Mutating a nanobody against a Paracoccus polyketide cyclase

The target was a polyketide cyclase from Paracoccus: MSPEARLVRDFWQAMNANDWAGVAERYLAHDFTGLWPQSAEIIDGRDQFVAVNGAFPGQGGWQFEVITLLSEGEQVVSDTRVTQLDLQIVARVITFHRIRNGLIAQQTEFWPDPYPVPEWRSGLLATDPQAARF

The starting nanobody, numbered sequentially along its chain, was: QVQLVETGGGLVQAGGSLRLSCATSGFDISKFDLGWYRQAPGKERELVASISTSGITDYADSVKGRFTISRDNAKNTISLEMNSLKPDDTAVYYCNIGKIPGFILNNWGQGTQVTVSS

The two are predicted to dock like this:
Amino acid sequence: MSPEARLVRDFWQAMNANDWAGVAERYLAHDFTGLWPQSAEIIDGRDQFVAVNGAFPGQGGWQFEVITLLSEGEQVVSDTRVTQLDLQIVARVITFHRIRNGLIAQQTEFWPDPYPVPEWRSGLLATDPQAARF
Amino acid sequence: QVQLVETGGGLVQAGGSLRLSCATSGFDISKFDLGWYRQAPGKERELVASISTSGITDYADSVKGRFTISRDNAKNTISLEMNSLKPDDTAVYYCNIGKIPGFILNNWGQGTQVTVSS
Repeated sequence: MSPEARLVRDFWQAMNANDWAGVAERYLAHDFTGLWPQSAEIIDGRDQFVAVNGAFPGQGGWQFEVITLLSEGEQVVSDTRVTQLDLQIVARVITFHRIRNGLIAQQTEFWPDPYPVPEWRSGLLATDPQAARF
Repeated sequence: QVQLVETGGGLVQAGGSLRLSCATSGFDISKFDLGWYRQAPGKERELVASISTSGITDYADSVKGRFTISRDNAKNTISLEMNSLKPDDTAVYYCNIGKIPGFILNNWGQGTQVTVSS
């Protein structure tokens, strides 16, 4: 496992404490940028990373499980399942991390929504929620 | 353990009214947006009304002007007042926290059946 991949694995593990300020100080570059293409929002710096994560409901109950992690050079891609334990809220996040000087300098995040089978292909494919698990 | 218990459903004629209630326990509802959802047979569960932590409400177009959501954080309850009911409102109604884009809600109560006869 590359040093960059290990850094991102350790970042997600640290997120399980729900101590956003501690994570930001330990893992994020001072000039960190988070990008959310789905909403066109930008997280500008560590303080905004802390603020946006702190605004999520159910603080203290969030868990992060890395499903797949791939790295090449300064780039790491993670596929992470996110769960709020009390209410069993589940999400998935696909994150592109850029590493610089042993810190995460940028994260581009995609938070996919599940969706129903669209009408134009209704009945064409079988569904299997266990095999194609969200 | 988190519990969501819906009550107040029943059979009503078109144009009638019902008031649904949701008793919650096991979590602090004041920290969440809250919502009422419904699911008709063969359809997906859909959000029909939501109320934010600060009391801002939003409604699906199909129920706007007819339904009113409210919350009572001190009593751990969520309510839905339904007026001018239509046969298309027939569904099982569920309460939960409000929709969070990208997040799946997996903890649902039994719901309460609303049936609107023509």

All structures here, and all gains, losses and ties in binding, were computed rather than measured.

The first variant, Phe32Ser, removed a CDR1 ring that lay against the target's Pro57, Gly58 and Leu87. It was predicted to be detrimental to binding relative to the starting design, the first incumbent. No reliable pose emerged, but the ring may have provided support that nothing else in this design replaced.

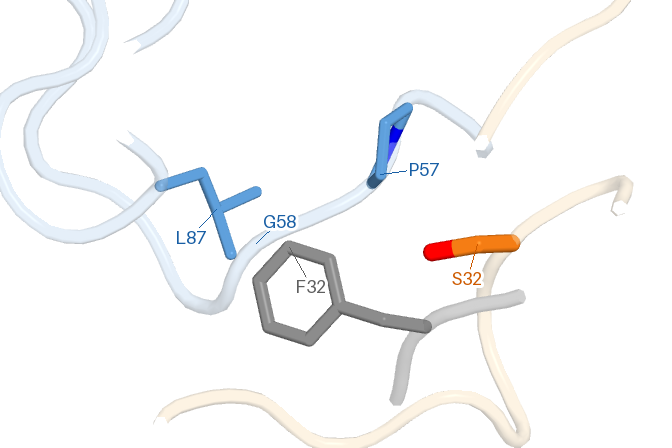
Phe32Ser, with the old side chain gray, the new one orange, and target residues Pro57, Gly58 and Leu87 blue. Here and below, any dashes link polar atoms that lie close in one sampled model; the discussion ignores those that don't recur across predictions.

Ile100Phe/Pro101Ile/Ile104Val altered CDR3. Ile100 and Pro101 had grazed target Pro57 and Asp113, respectively, while Ile104 shared a backbone hydrogen bond with target Val90 and touched it, Pro114 and Phe134. This binder was expected to engage less tightly than the incumbent. Its placement was uncertain, and no single mutation could be blamed.

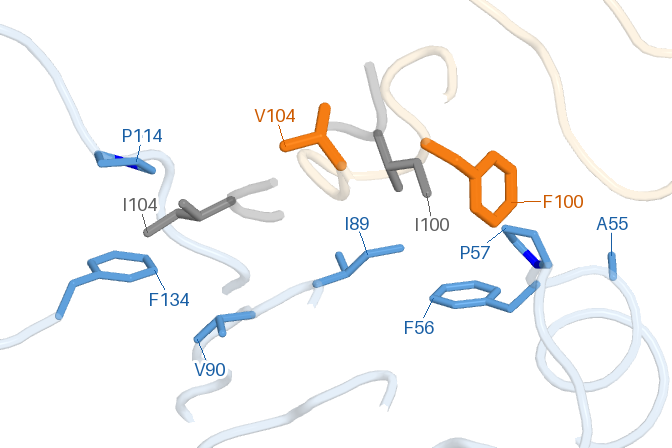
Ile104Val and Ile100Phe, overlaid on the incumbent's pose, near target Pro57, Val90, Pro114 and Phe134.

Ile100Phe/Phe103Ile/Asn106Tyr also changed CDR3, where Phe103 sat among the target's hydrophobic Phe56, Trp62, Ile89, Ala91 and Trp111, and Asn106 met target Gln88. The computed call was worse. The new contacts were unresolved, though isoleucine, which branches close to the backbone, might have fitted that cluster poorly.

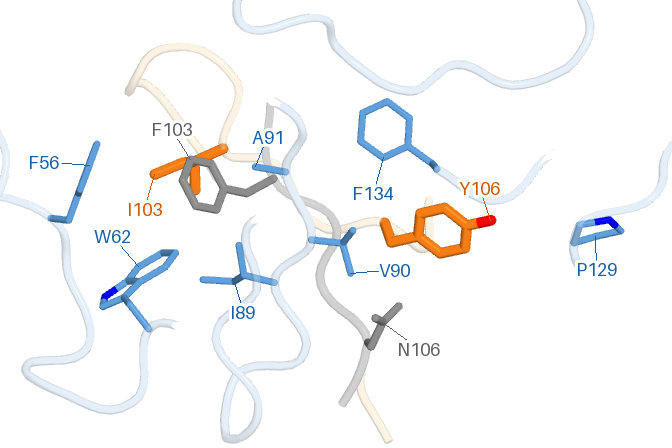
Phe103Ile and Asn106Tyr with target Phe56, Trp62, Ile89 and Val90.

The next change was Phe32Tyr/Ile97Tyr/Gly102Pro. Besides the CDR1 ring, it affected Ile97, which touched target Ile89, and Gly102, whose backbone hydrogen-bonded to target Asp113. The predicted outcome was a decline, without a dependable pose. Proline restricts the backbone and lacks an amide hydrogen, making it one plausible contributor.

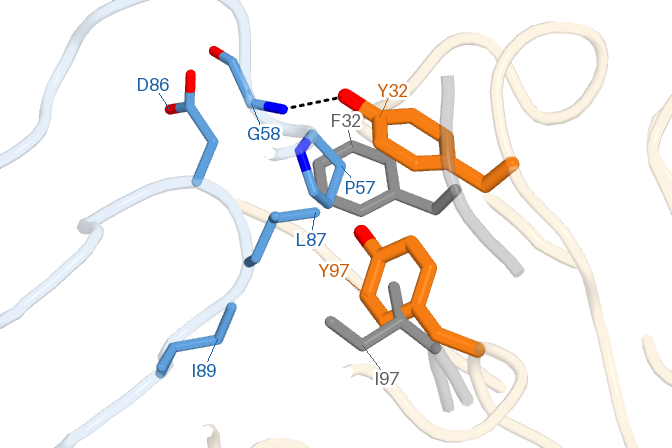
Phe32Tyr and Ile97Tyr beside target Pro57, Leu87 and Ile89.

Phe103Leu changed only the residue seated in the target's hydrophobic cluster. As modelled, this mutation within the binding region disfavored binding, and the pose was uncertain. Leucine is also nonpolar, so hydrophobicity alone was apparently insufficient; reach or shape probably mattered too.

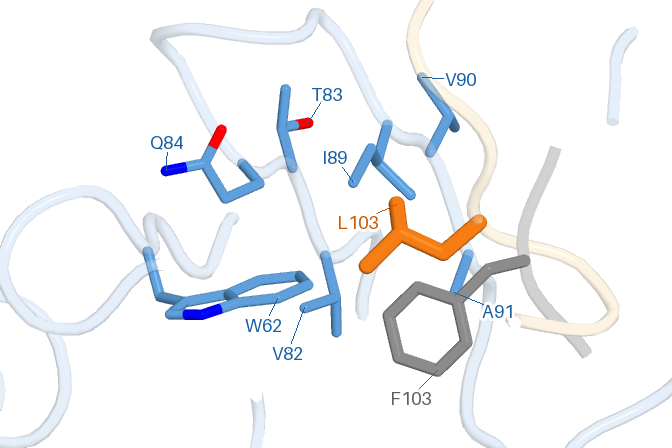
Phe103Leu, overlaid on the incumbent's pose, near target Trp62, Ile89 and Ala91.

Phe27Arg replaced a CDR1 ring resting on Leu87, in a target loop. The modelled complex was likely looser than the incumbent's. No trustworthy contacts were available, but a charged side chain would plausibly cover a leucine less well.

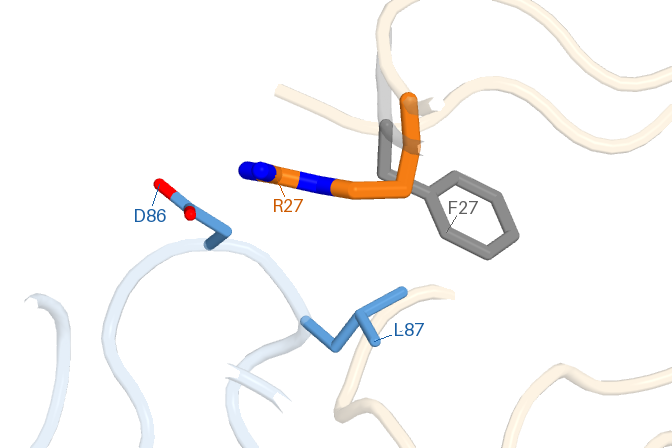
Phe27Arg, overlaid on the incumbent's pose, beside target Asp86 and Leu87.

Ile97Tyr/Gly102Leu/Asn106Gly changed the CDR3 partners of target Ile89, Asp113 and Gln88, respectively. The combination was predicted to harm binding. With no convincing pose, crowding from the larger residues could not be distinguished from extra flexibility at 106.

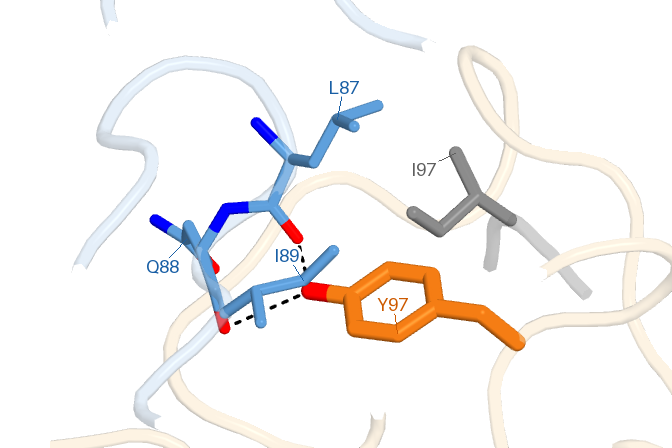
Ile97Tyr alongside target Leu87, Gln88 and Ile89.

Asn106Leu swapped the amide lying against target Gln88 for a hydrocarbon of similar size. The binder was expected to hold on less tightly than the incumbent. It could not be placed reliably, but the polar glutamine may have preferred a polar neighbor.

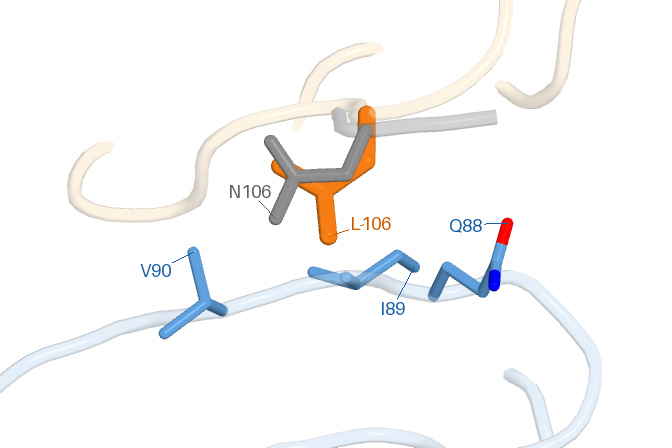
Asn106Leu alongside target Gln88, Ile89 and Val90.

Gly102Leu, now alone, added a side chain where the binder's backbone bonded to target Asp113. The prediction came out worse, with the pose unsettled. Glycine fits tight spaces and adopts backbone angles that are difficult for other residues, and either property could have mattered.

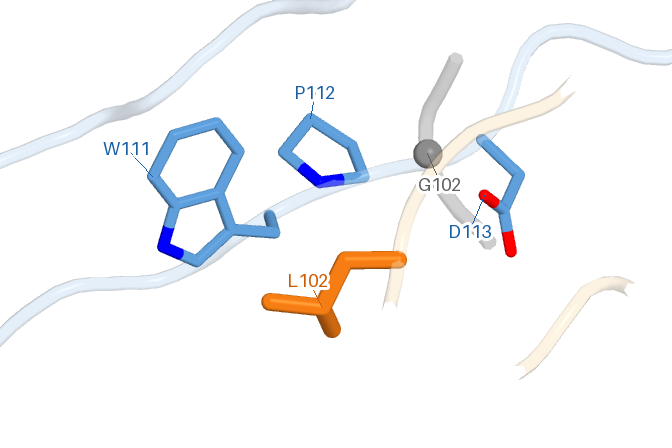
Gly102Leu near target Trp111, Pro112 and Asp113.

Phe103Met exchanged the ring in the target's hydrophobic cluster for a flexible, sulfur-containing chain. The outcome for predicted binding was an improvement, and this variant became the incumbent. Met103 still touched target Phe56, Trp62, Ile89 and Ala91, though not Trp111. Elsewhere, binder Phe32 lost contact with target Gly58, and binder Ile97 with target Ile89. The contacts therefore did not explain the gain. Perhaps unbranched methionine conformed to the cluster better than a rigid ring or a forked leucine.

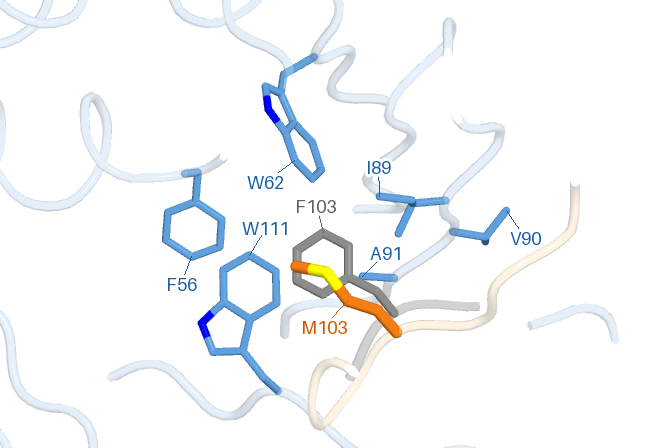
Phe103Met among target Phe56, Trp62, Ile89, Ala91 and Trp111.

On that background came Met103Gln/Ile104Asn/Asn106Arg. Met103 occupied the cluster, while Ile104 and Asn106 paired backbone to backbone with Val90 and Gln88 of a target strand. Together the mutations were computed to disfavor binding strongly. No clear pose resulted; polar amides at 103 and 104 would probably have been costly to bury against nonpolar surfaces.

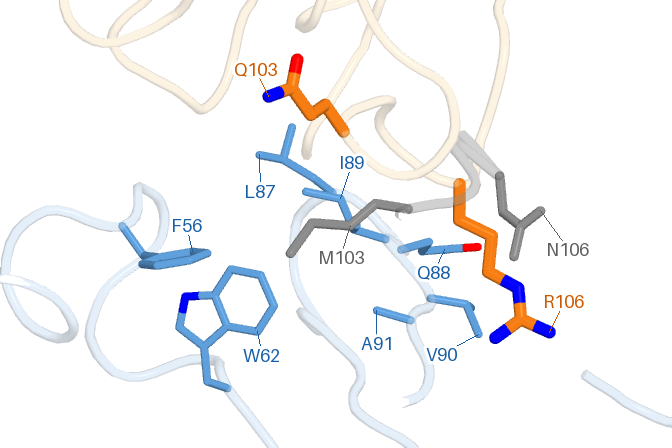
Met103Gln and Asn106Arg, overlaid on the incumbent's pose, near target Phe56, Trp62 and Gln88.

Ile104Leu merely moved a branch in the side chain touching target Pro114 and Phe134. The predicted complex was far looser than the incumbent's, and its geometry was unreliable. Isoleucine favors an extended backbone, so it may have supported the pairing with target Val90 as well as fitting its neighbors better.

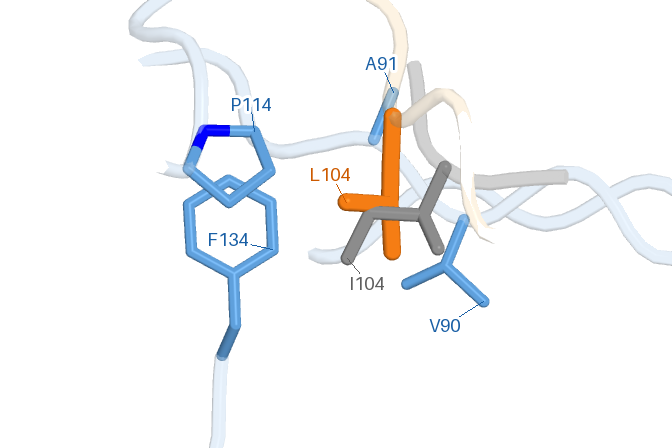
Ile104Leu with target Val90, Pro114 and Phe134.

Pro101Ile/Gly102Asn/Asn106Gln replaced the proline and glycine beside target Asp113 and lengthened the partner of target Gln88. It was predicted to be highly detrimental. The contacts could not be assigned, though losing both proline and glycine might have reshaped the loop leading into Met103.

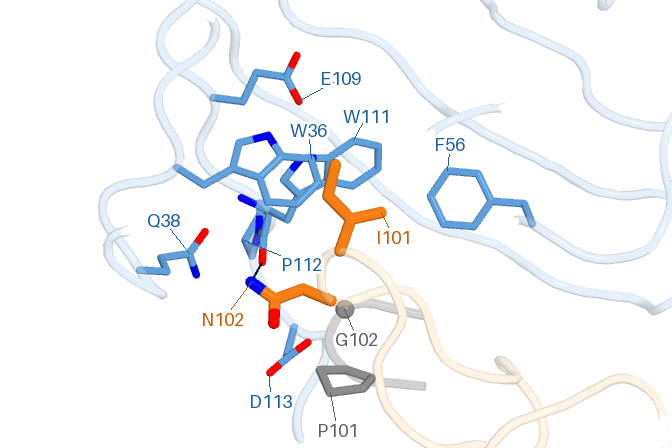
Gly102Asn and Pro101Ile near target Trp111, Pro112 and Asp113.

Phe32Pro/Pro101Met/Gly102Ile changed the same pair, plus the ring touching target Pro57 and Leu87. This binder was expected to engage far less tightly, and it had no credible pose. Bulk at 102 was again a suspect, although its effect was not isolated here.

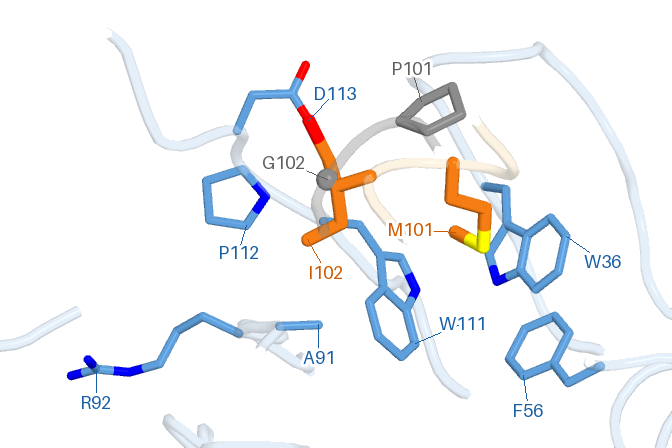
Gly102Ile and Pro101Met near target Phe56, Trp111 and Asp113.

Asn106Arg alone put a long, charged residue where asparagine had touched and hydrogen-bonded to target Gln88. The computed call was no appreciable difference, so the incumbent kept Asn106. Arg106 preserved the backbone bond but leaned on target Val90 instead. Since that bond uses no side-chain atoms, another polar residue could apparently serve.

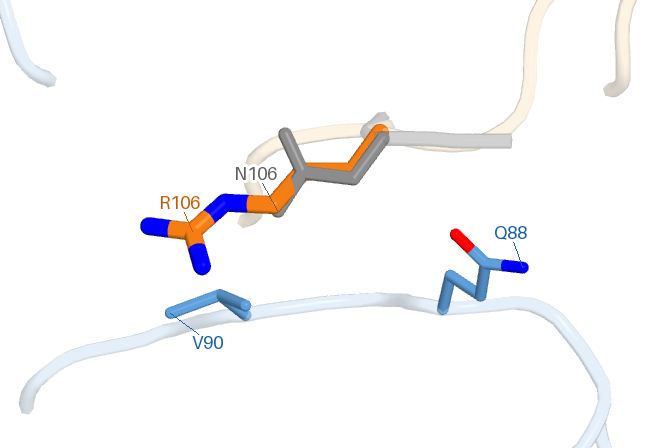
Asn106Arg beside target Gln88 and Val90.

Phe27Tyr/Phe32Tyr/Ile104Phe added hydroxyls to the rings around target Leu87 and enlarged the residue against target Pro114 and Phe134. The result was a steep decline in predicted binding, with no secure placement. Given the sensitivity of position 104 to leucine, a ring there may have fitted badly, though the tyrosines could also have contributed.

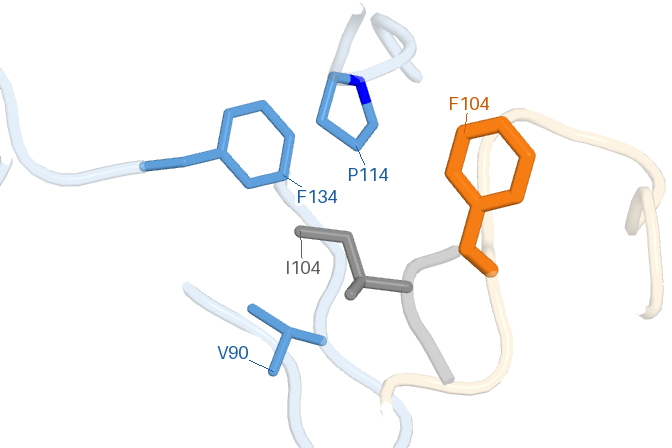
Ile104Phe with target Val90, Pro114 and Phe134.

Phe32Met/Met103Tyr/Asn106Glu altered the partners of target Pro57 and Leu87, the hydrophobic cluster, and Gln88. In the prediction, these mutations weighed heavily against binding. The pose was undetermined, but tyrosine's bulk and hydroxyl might have suited the cluster poorly.

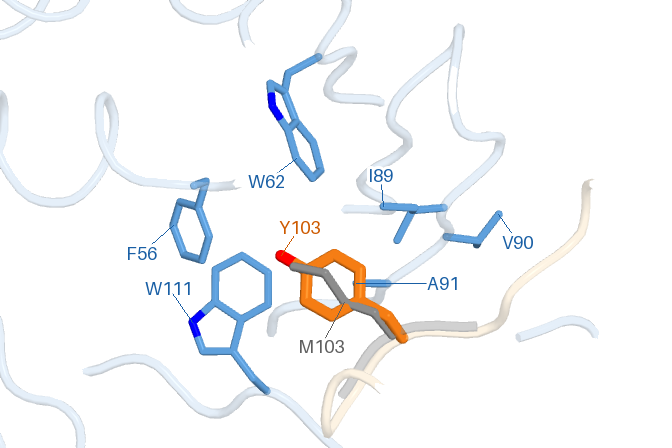
Met103Tyr among target Phe56, Trp62, Ile89 and Trp111.

Phe32Ser/Ile100Leu/Leu105Phe removed the ring against target Pro57 and Leu87 and changed two lightly engaged CDR3 residues: Ile100 had brushed target Ile89, and Leu105 target Gln88 and Ile89. The modelled complex was likely far tighter, and this variant became the incumbent. Ser32 and Leu100 both touched target Pro57, Phe105 settled against target Ile89, and binder Ile97 gained contact with target Leu87. Fuller CDR3 packing may have made the CDR1 ring dispensable, which would explain why Phe32Ser fared differently on its own. None of the three mutations could be credited separately.

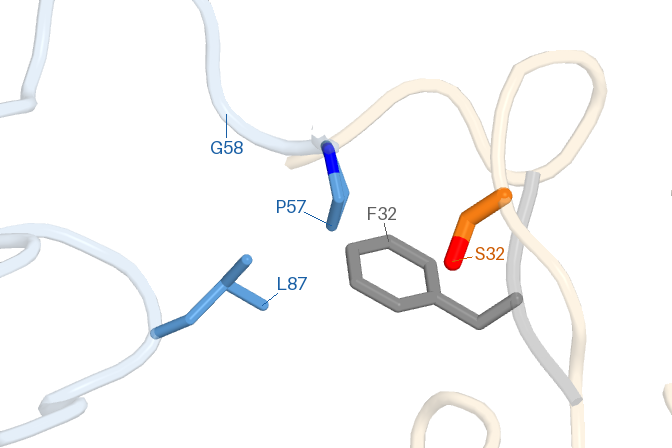
Phe32Ser beside target Pro57, Gly58 and Leu87.

The best design overall thus carried Phe32Ser/Ile100Leu/Phe103Met/Leu105Phe. It was predicted to bind far better than the start, with moderate confidence in its interface.

Its sequence was: QVQLVETGGGLVQAGGSLRLSCATSGFDISKSDLGWYRQAPGKERELVASISTSGITDYADSVKGRFTISRDNAKNTISLEMNSLKPDDTAVYYCNIGKLPGMIFNNWGQGTQVTVSS

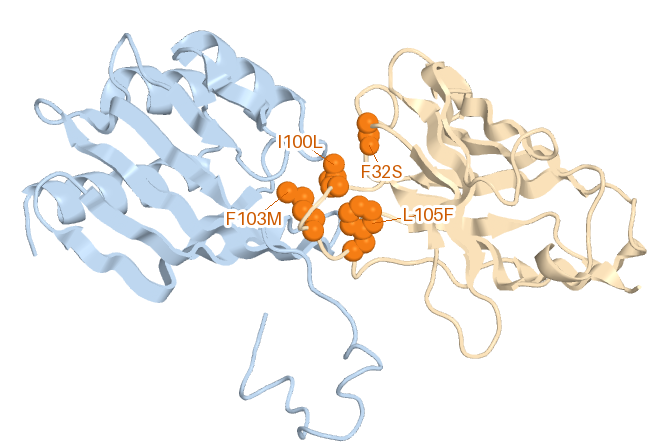
The final complex, with the target pale blue, the binder pale orange and the mutated side chains as orange spheres.

The predictions favored a binder whose CDR3 ran along the target's Gln88 to Val90 strand, held by backbone hydrogen bonds from positions 104 and 106. They favored flexible, nonpolar methionine at 103, which in the final model reached target Trp111 as well as Phe56, Trp62, Ile89 and Ala91. On either side, they preferred glycine at 102 by target Asp113 and isoleucine at 104 against target Pro114 and Phe134, while 106 accepted asparagine or arginine. Binder Phe27 was best kept against target Leu87, and Ser32, Leu100 and Phe105 were favored as a set covering target Pro57 and Ile89.

The clearest things to avoid were leucine at binder positions 102, 103, 104 or 106, arginine at 27, and serine at 32 without the accompanying CDR3 changes. Polar residues at 103 and 104 also looked unfavorable, although they were tried only alongside other mutations.